The target is a bacterial YciI family protein, possibly a single domain of it: MISRHFLRLKEYTEKGKVILAGRTLNDDDTGFGIVIFEAENETSAKQFMKDDPAISEGMMEGTLFPYRVALMRE

The starting binder is an antibody Fv, numbered sequentially along each chain: VH: EVQLVESGGGLVQPGGSLRLSCAASGYISSLSYANWVRQAPGKGLEWVGDIFPGRDIINYNQNFKDRFTISRDKSKNTAYLQMNSLRAEDTAVYYCAREAEVDFGMYAMAYWGQGTLVTVSS VL: DIQMTQSPSSLSASVGDRVTITCRASESSSEGDYAVLNWFQQKPGKAPKLLIYSTSSLASGVPSRFSGSGSGTDFTLTISSLQPEDFATYYCHQELGNTIAFGQGTKVEIK

Backbone model:
């Protein structure tokens, strides 16, 4: 059931909306994920996050932060 | 190594109730659903329902939601299937299955127990 | 709820034959999102074994003679050169939204 979350992130990474998506690799249940994506404004950013099936169906909680990428490898 | 053991099957009269257990050992991802799947003698696999243990999100096959309840015990790493108002057509082997992360971000039912037989007969 | 229909319901083939099993989902167009299609192998008296996940990816330890393909509502499992140990019943399985369904199964018998 979580696979839909990954497939959605993969699609939007290929489309360029998602810059980076990943998660921690610790082997306990304290892990978390990070998704860095572009949006026109805070409202559309919140909607993009809420449309993720992992969040809309309650499997995960999301917290939105405004963020600027300062450095990224080529 | 992950191992799943179902228990609680047996002979029960029509209209009766039974609670099945699925005990897990070894590491299982917090993103892994626990599934109940049944198979009547000589028949195919039928999904009964699942539970997301981290948040107790439960989904049912609509054919069973009125009579079957899925739950779990956090402290025992155990999922349960409570079956009520049992009928002859509920006679089946009941499997529990847990998802594994089969690829990064992709989950599928890679861990299965041996199954427990439920027989509903006068 | 999703209904999955497999074809054929049973087949009989010789060692070395190419075998193709199809699976059709009753629903994907109204959802249109991220369906996940898997294949399972089950031998008599045993629990099912994951064979293929996400349409075409082989599960760990599965021989390369197995392959999967498809999109939308139509999917196939292919065994390129049937072996004696491939005698089993094969099930497709789809996740769509928060529901799950299995196909009715395809029994493969070796001549």
């Amino acid at each position: 059931m979580i696979s839909r979350h990954f497939l959605r992130l993969k699609e939007y990474t290929e489309k360029g909306k998602v810059i980076l998506a990943g998660r921690t690799l610790n082997d306990d249940d304290t892990g978390f994920g990070i998704v860095i994506f572009e949006a026109e404004n805070e409202t559309s950013a919140k909607q993009f996050m809420k449309d993720d099936p992992a969040i809309s169906e309650g499997m995960m909680e999301g917290t939105l932060f405004p963020y600027r990428v300062a450095l990224m490898r080529e | 190594e992950v191992q799943l053991v179902e228990s609680g099957g047996g002979l029960v009269q029509p209209g009766g109730s039974l609670r099945l257990s699925c005990a897990a050992s070894g590491y299982i991802s917090s993103l892994s659903y626990a599934n109940w799947v049944r198979q009547a003698p000589g028949k195919g696999l039928e999904w009964v329902g699942d539970i997301f243990p981290g948040r107790d999100i439960i989904n049912y096959n609509q054919n069973f939601k009125d009579r079957f309840t899925i739950s779990r015990d956090k402290s025992k790493n155990t999922a349960y299937l409570q079956m009520n108002s049992l009928r002859a057509e509920d006679t089946a082997v009941y499997y529990c299955a847990r998802e594994a992360e089969v690829d990064f971000g992709m989950y599928a039912m890679a861990y299965w127990g041996q199954g427990t037989l439920v027989t509903v007969s006068s | 709820d999703i209904q999955m229909t497999q074809s054929p319901s049973s087949l009989s083939a010789s060692v070395g034959d190419r075998v193709t099993i199809t699976c059709r989902a009753s629903e994907s167009s109204s959802e249109g999102d991220y369906a996940v299609l898997n294949w399972f192998q089950q031998k008599p008296g045993k629990a099912p074994k994951l064979l293929i996940y996400s349409t075409s990816s082989l599960a760990s330890g599965v021989p390369s003679r197995f392959s999967g393909s498809g999109s939308g509502t139509d999917f196939t499992l292919t065994i390129s050169s049937l072996q004696p140990e491939d005698f089993a019943t094969y099930y497709c399985h789809q996740e769509l939204g928060n529901t799950i369904a299995f196909g009715q199964g395809t029994k493969v018998e070796i001549k």

The site on the target combines nonpolar residues (M1, I2, F6, L7, M59, M60) with charged ones, including R4, E11 and E14 in helices, R23 in a strand, and D29 and E61 in loops. All structures and binding effects here are computed, and would take experiments to confirm.

## Light-chain position 97

What does light-chain G97K do in CDR-L3? It brings a predicted gain and becomes the baseline. The glycine's backbone hydrogen bond to target R4 gives way to one from light-chain D33, while the lysine rests against target E57, where its positive charge plausibly helps.

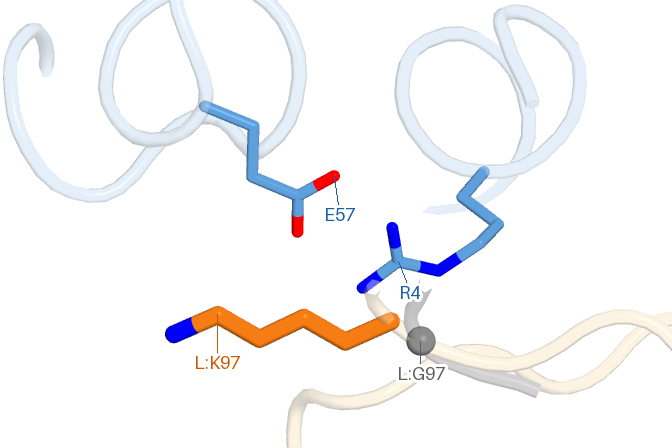
Light-chain G97K near target R4 and E57, with the old side chain in gray, the new one in orange and target residues in blue. The close-ups each come from a single predicted structure, whose polar contacts are dashed; only those that persist from model to model count as bonds in the text.

## Smaller nonpolar residues

What if heavy-chain F52P in CDR-H2 joins F104L and M106V in CDR-H3? The predicted loss is large, and the baseline stays. The original residues lie against target M59, R23 and the S3/F6/L7 patch, respectively. The mutant cannot be placed reliably, so lost packing or a proline-distorted loop is only a guess.

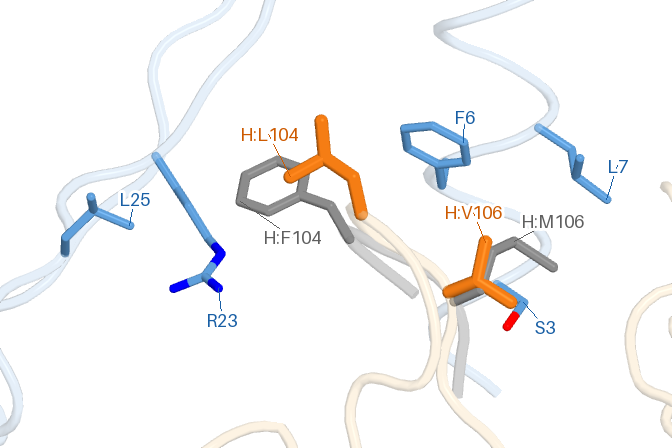
Heavy-chain M106V and F104L with target S3, F6, L7, R23 and L25.

## Two fewer charges

How do heavy-chain D50L (CDR-H2) and M106I fare with light-chain K97Y? The mutant is predicted to bind worse and is dropped. Isoleucine keeps the methionine's partners, but leucine loses the aspartate's faint contact with target M1, and tyrosine only grazes target M1, R4 and E57. Hydrogen bonds to target M1 and R4 also disappear, which may contribute.

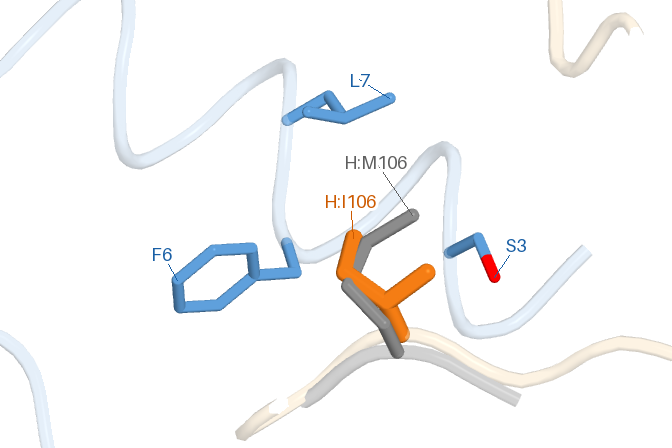
Heavy-chain M106I with target S3, F6 and L7.

## Two arginines and a phenylalanine

And heavy-chain D50R and Y107R (CDR-H3) with light-chain Y34F (CDR-L1)? This mutant scores far below the baseline and is discarded. Heavy-chain Y107 normally contacts target I2 and S3, while light-chain Y34 lies along the helix and hydrogen-bonds to target E11. No trustworthy pose emerges to show which change matters.

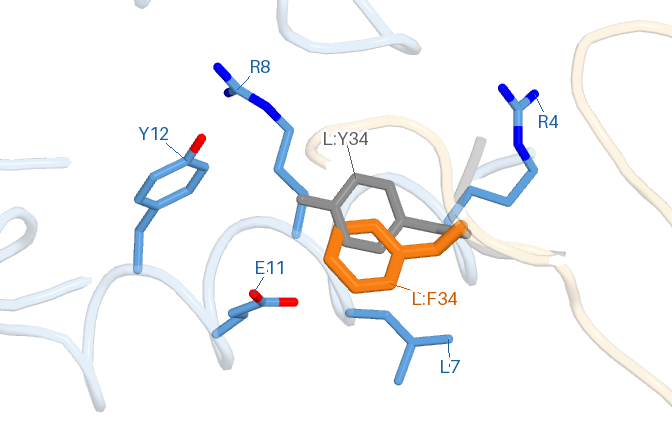
Light-chain Y34F with target R4, L7, R8, E11 and Y12.

## Changing the rings

What follows from heavy-chain Y33L (CDR-H1) and F52W with light-chain D33N (CDR-L1)? They are predicted to destabilize the complex and are not kept. Tryptophan still meets target M59, but leucine merely brushes target M1 where tyrosine covers M1 and M59, and asparagine loses the bond to target R4. Other contacts with target M1 and I2 vanish too, and these uncompensated losses may add up.

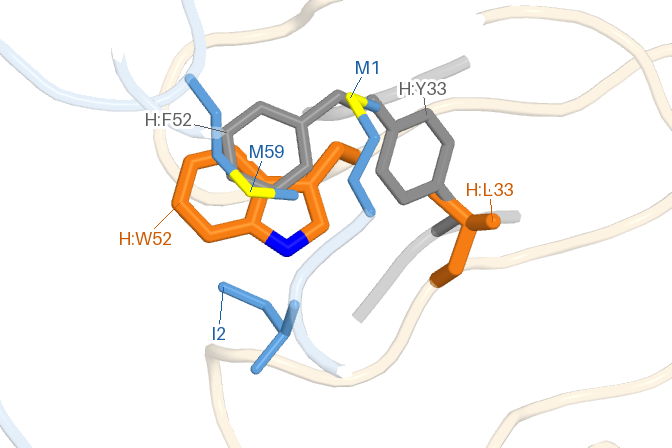
Heavy-chain F52W and Y33L with target M1, I2 and M59.

## A more polar surface

Suppose we make heavy-chain L31G (CDR-H1), Y33E and Y107N? The result is a large predicted loss, so the baseline stands. Glycine gives up most of the leucine's contact with target I2 and M60, and glutamate reaches target M1 but not M59. Asparagine keeps the backbone bond to target S3 but leaves I2. Stripping this nonpolar cover is a likely cause.

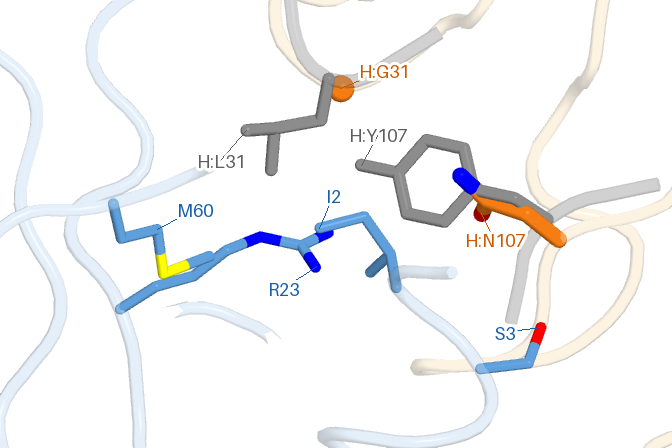
Heavy-chain Y107N and L31G with target I2, S3, R23 and M60.

## Serine at heavy-chain 33

What about heavy-chain Y33S alone? It is predicted to be neutral, leaving the baseline unchanged. Serine retains target M1 and loses M59, while heavy-chain F52 picks up target M1 and I2, perhaps compensating for the missing ring.

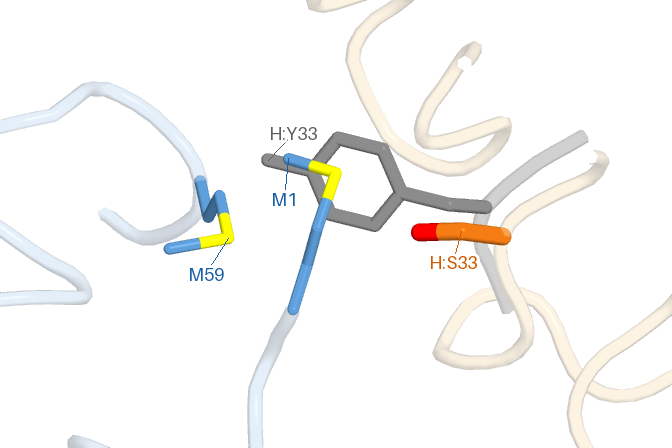
Heavy-chain Y33S with target M1 and M59.

## Aspartate at heavy-chain 33

Does heavy-chain Y33D behave differently? No, it scores about level with the baseline and is not adopted. Aspartate hydrogen-bonds to the backbone of target M1 as heavy-chain E99 stops doing so, apparently an even trade. Heavy-chain F52 again reaches target M1 and I2.

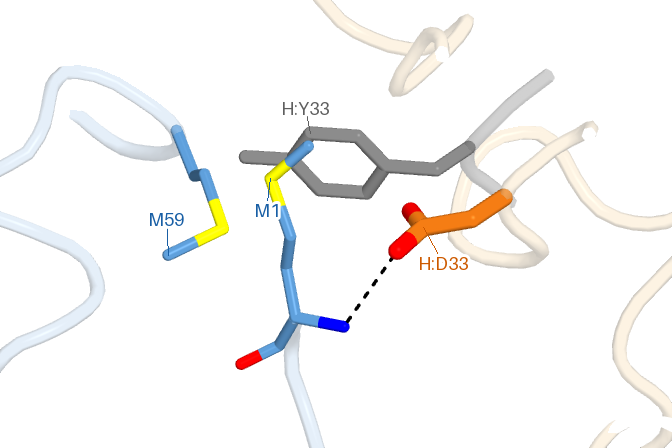
Heavy-chain Y33D with target M1 and M59.

## Charges in CDR-H1 and CDR-L1

What happens when heavy-chain S30R and Y33S accompany light-chain D33K? The mutant is predicted to bind better, and all three substitutions enter the baseline. Lysine exchanges the aspartate's backbone bond to target R4 for one to E11, plus a salt bridge with E14. Light-chain E31 now pairs with target R4, though light-chain Y34 loses its bond to target E11. Arginine skims target D28 and D29, where serine has no steady contact. Since Y33S alone is neutral, matching these acidic patches is the likelier explanation.

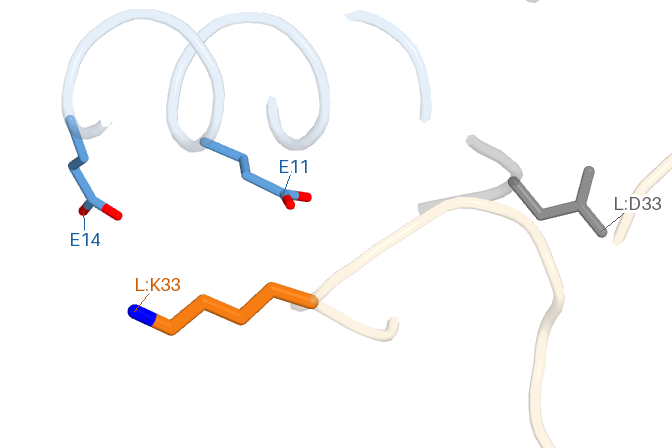
Light-chain D33K with target E11 and E14, the old binder laid onto the new pose.

## Changes across three loops

Where do heavy-chain G54L (CDR-H2) and F104I lead with light-chain A59Q (CDR-L2)? They are predicted to be beneficial and are carried forward. Leucine adds glancing contact with target M59 and M60, and neighbouring heavy-chain R55 settles against M60. Isoleucine leaves target R23 and L25 and only brushes F6, while light-chain position 59 stays off the interface. Better cover of the methionines may help, but contacts with target I2 and E57 are lost, so the cause is uncertain.

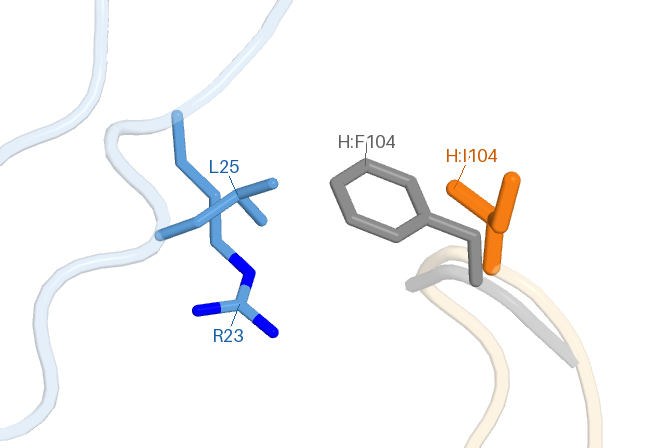
Heavy-chain F104I with target R23 and L25.

## Larger side chains, shorter acid

How do heavy-chain F52Y and I104W combine with light-chain E31D (CDR-L1)? They give a predicted loss and are set aside. Tyrosine adds a hydrogen bond to the backbone of target M1, and tryptophan reaches target L25. However, aspartate loses the salt bridge to target R4, and heavy-chain R55 loses its bridge to target E61, possibly outweighing the additions.

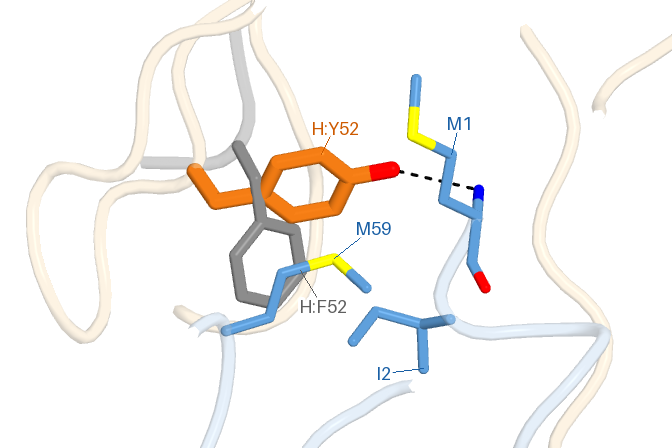
Heavy-chain F52Y with target M1, I2 and M59.

## Lysine in CDR-L2

Does light-chain S57K change anything? It is predicted to be neutral, and the baseline remains. Light-chain K97 regains contact with target E57, but neither serine nor the new lysine steadily engages the target, which probably explains the result.

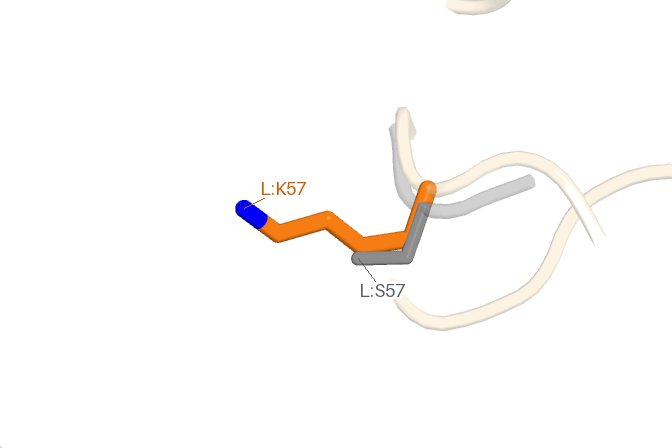
Light-chain S57K, with no target residue close enough to draw.

## Aliphatic replacements

What should we expect from heavy-chain Y27A and S33V in CDR-H1, plus M106L? The mutant scores below the baseline and is dropped. Faint contacts with target D27 and M1 disappear, and heavy-chain R55 leaves target M60. Leucine still covers target S3, F6 and L7, so the contacts offer no clear culprit.

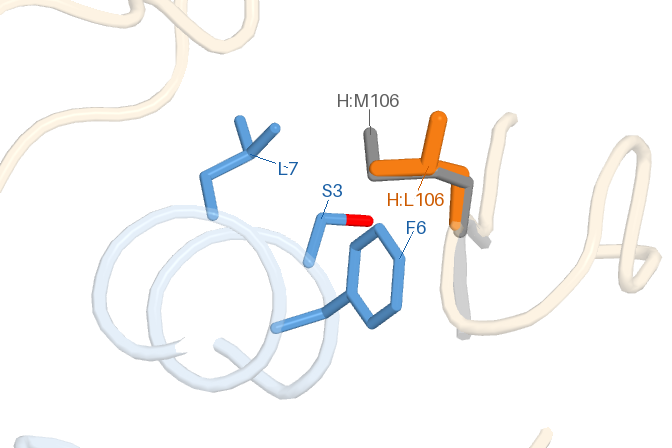
Heavy-chain M106L with target S3, F6 and L7.

## Light-chain position 31

What does light-chain E31D do by itself? No appreciable change is predicted, and glutamate stays. The shorter acid loses the salt bridge with target R4 but also escapes the like charge of target E57, effects that may cancel. Light-chain Y34 regains its bond to target E11 as light-chain K33 loses its bonds to target E11 and E14.

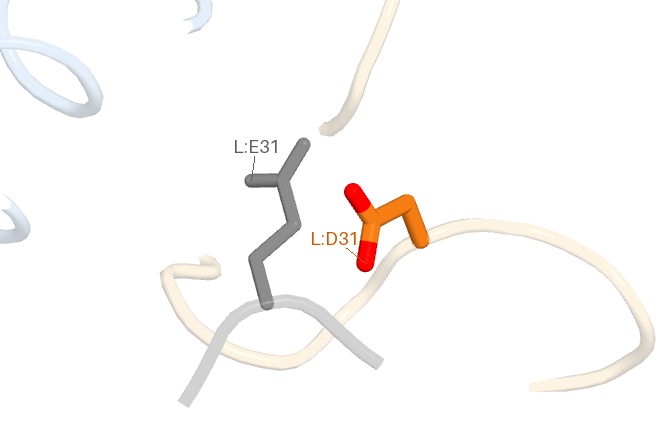
Light-chain E31D, the old binder laid onto the new pose, with no target residue close enough to draw.

## CDR-H3 with CDR-L2

How about heavy-chain E101D and G105L with light-chain S54K? They are predicted to be strongly deleterious and are not kept. Aspartate loses the salt bridge to target R23, presumably for lack of reach. Leucine presses on target F6, which glycine only skims, while heavy-chain M106 loses that contact. The lysine hardly meets the target. Either CDR-H3 change could be responsible.

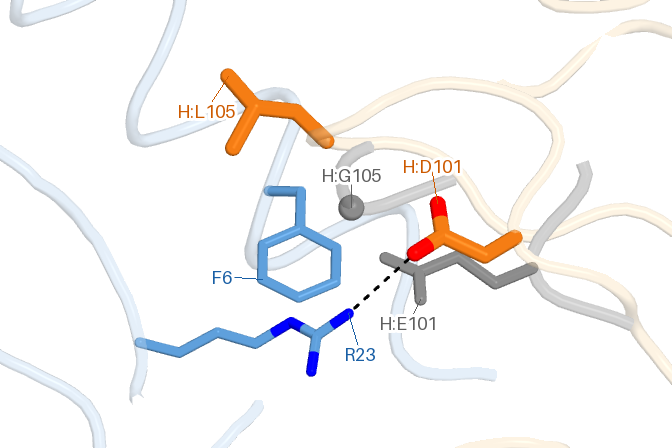
Heavy-chain G105L and E101D with target F6 and R23.

## The resulting design

The best design carries heavy-chain S30R, Y33S, G54L and F104I with light-chain D33K, A59Q and G97K. Its interface is modelled with confidence, and it is predicted to bind far better than the start: VH: EVQLVESGGGLVQPGGSLRLSCAASGYISRLSSANWVRQAPGKGLEWVGDIFPLRDIINYNQNFKDRFTISRDKSKNTAYLQMNSLRAEDTAVYYCAREAEVDIGMYAMAYWGQGTLVTVSS VL: DIQMTQSPSSLSASVGDRVTITCRASESSSEGKYAVLNWFQQKPGKAPKLLIYSTSSLQSGVPSRFSGSGSGTDFTLTISSLQPEDFATYYCHQELKNTIAFGQGTKVEIK

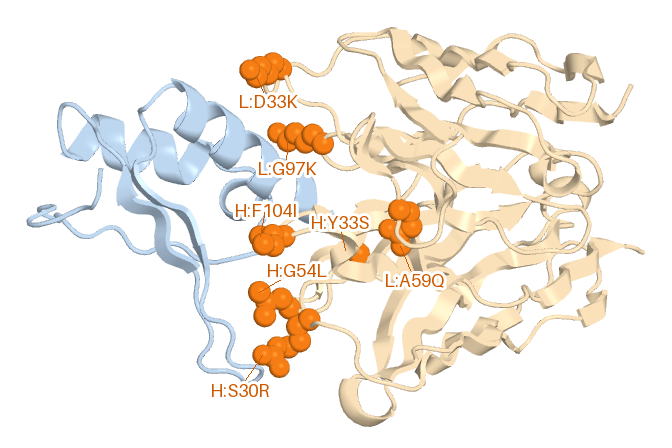
The final complex, with the target in pale blue, the binder in pale orange and side chains that differ from the start as orange spheres.

## What does this target want?

The predictions favor nonpolar cover at the core: heavy-chain F52, I57 and Y107 around target I2 and M59, and heavy-chain M106 on target S3, F6 and L7. Light-chain Y34 lays its ring along that helix, while heavy-chain E99 and light-chain E95 hydrogen-bond to the backbone of target M1.

Around this, they favor complementary charges. Heavy-chain R30, R55 and E101 pair with target D29, E61 and R23, respectively, and light-chain K33 pairs with target E14.

Heavy-chain position 33 tolerates small polar residues, light-chain 31 either acid, and light-chain 57 a lysine. The predictions argue against uncovering target I2, shortening heavy-chain E101, or replacing heavy-chain F52, M106 or Y107, although each of these warnings rests on mutants with several substitutions.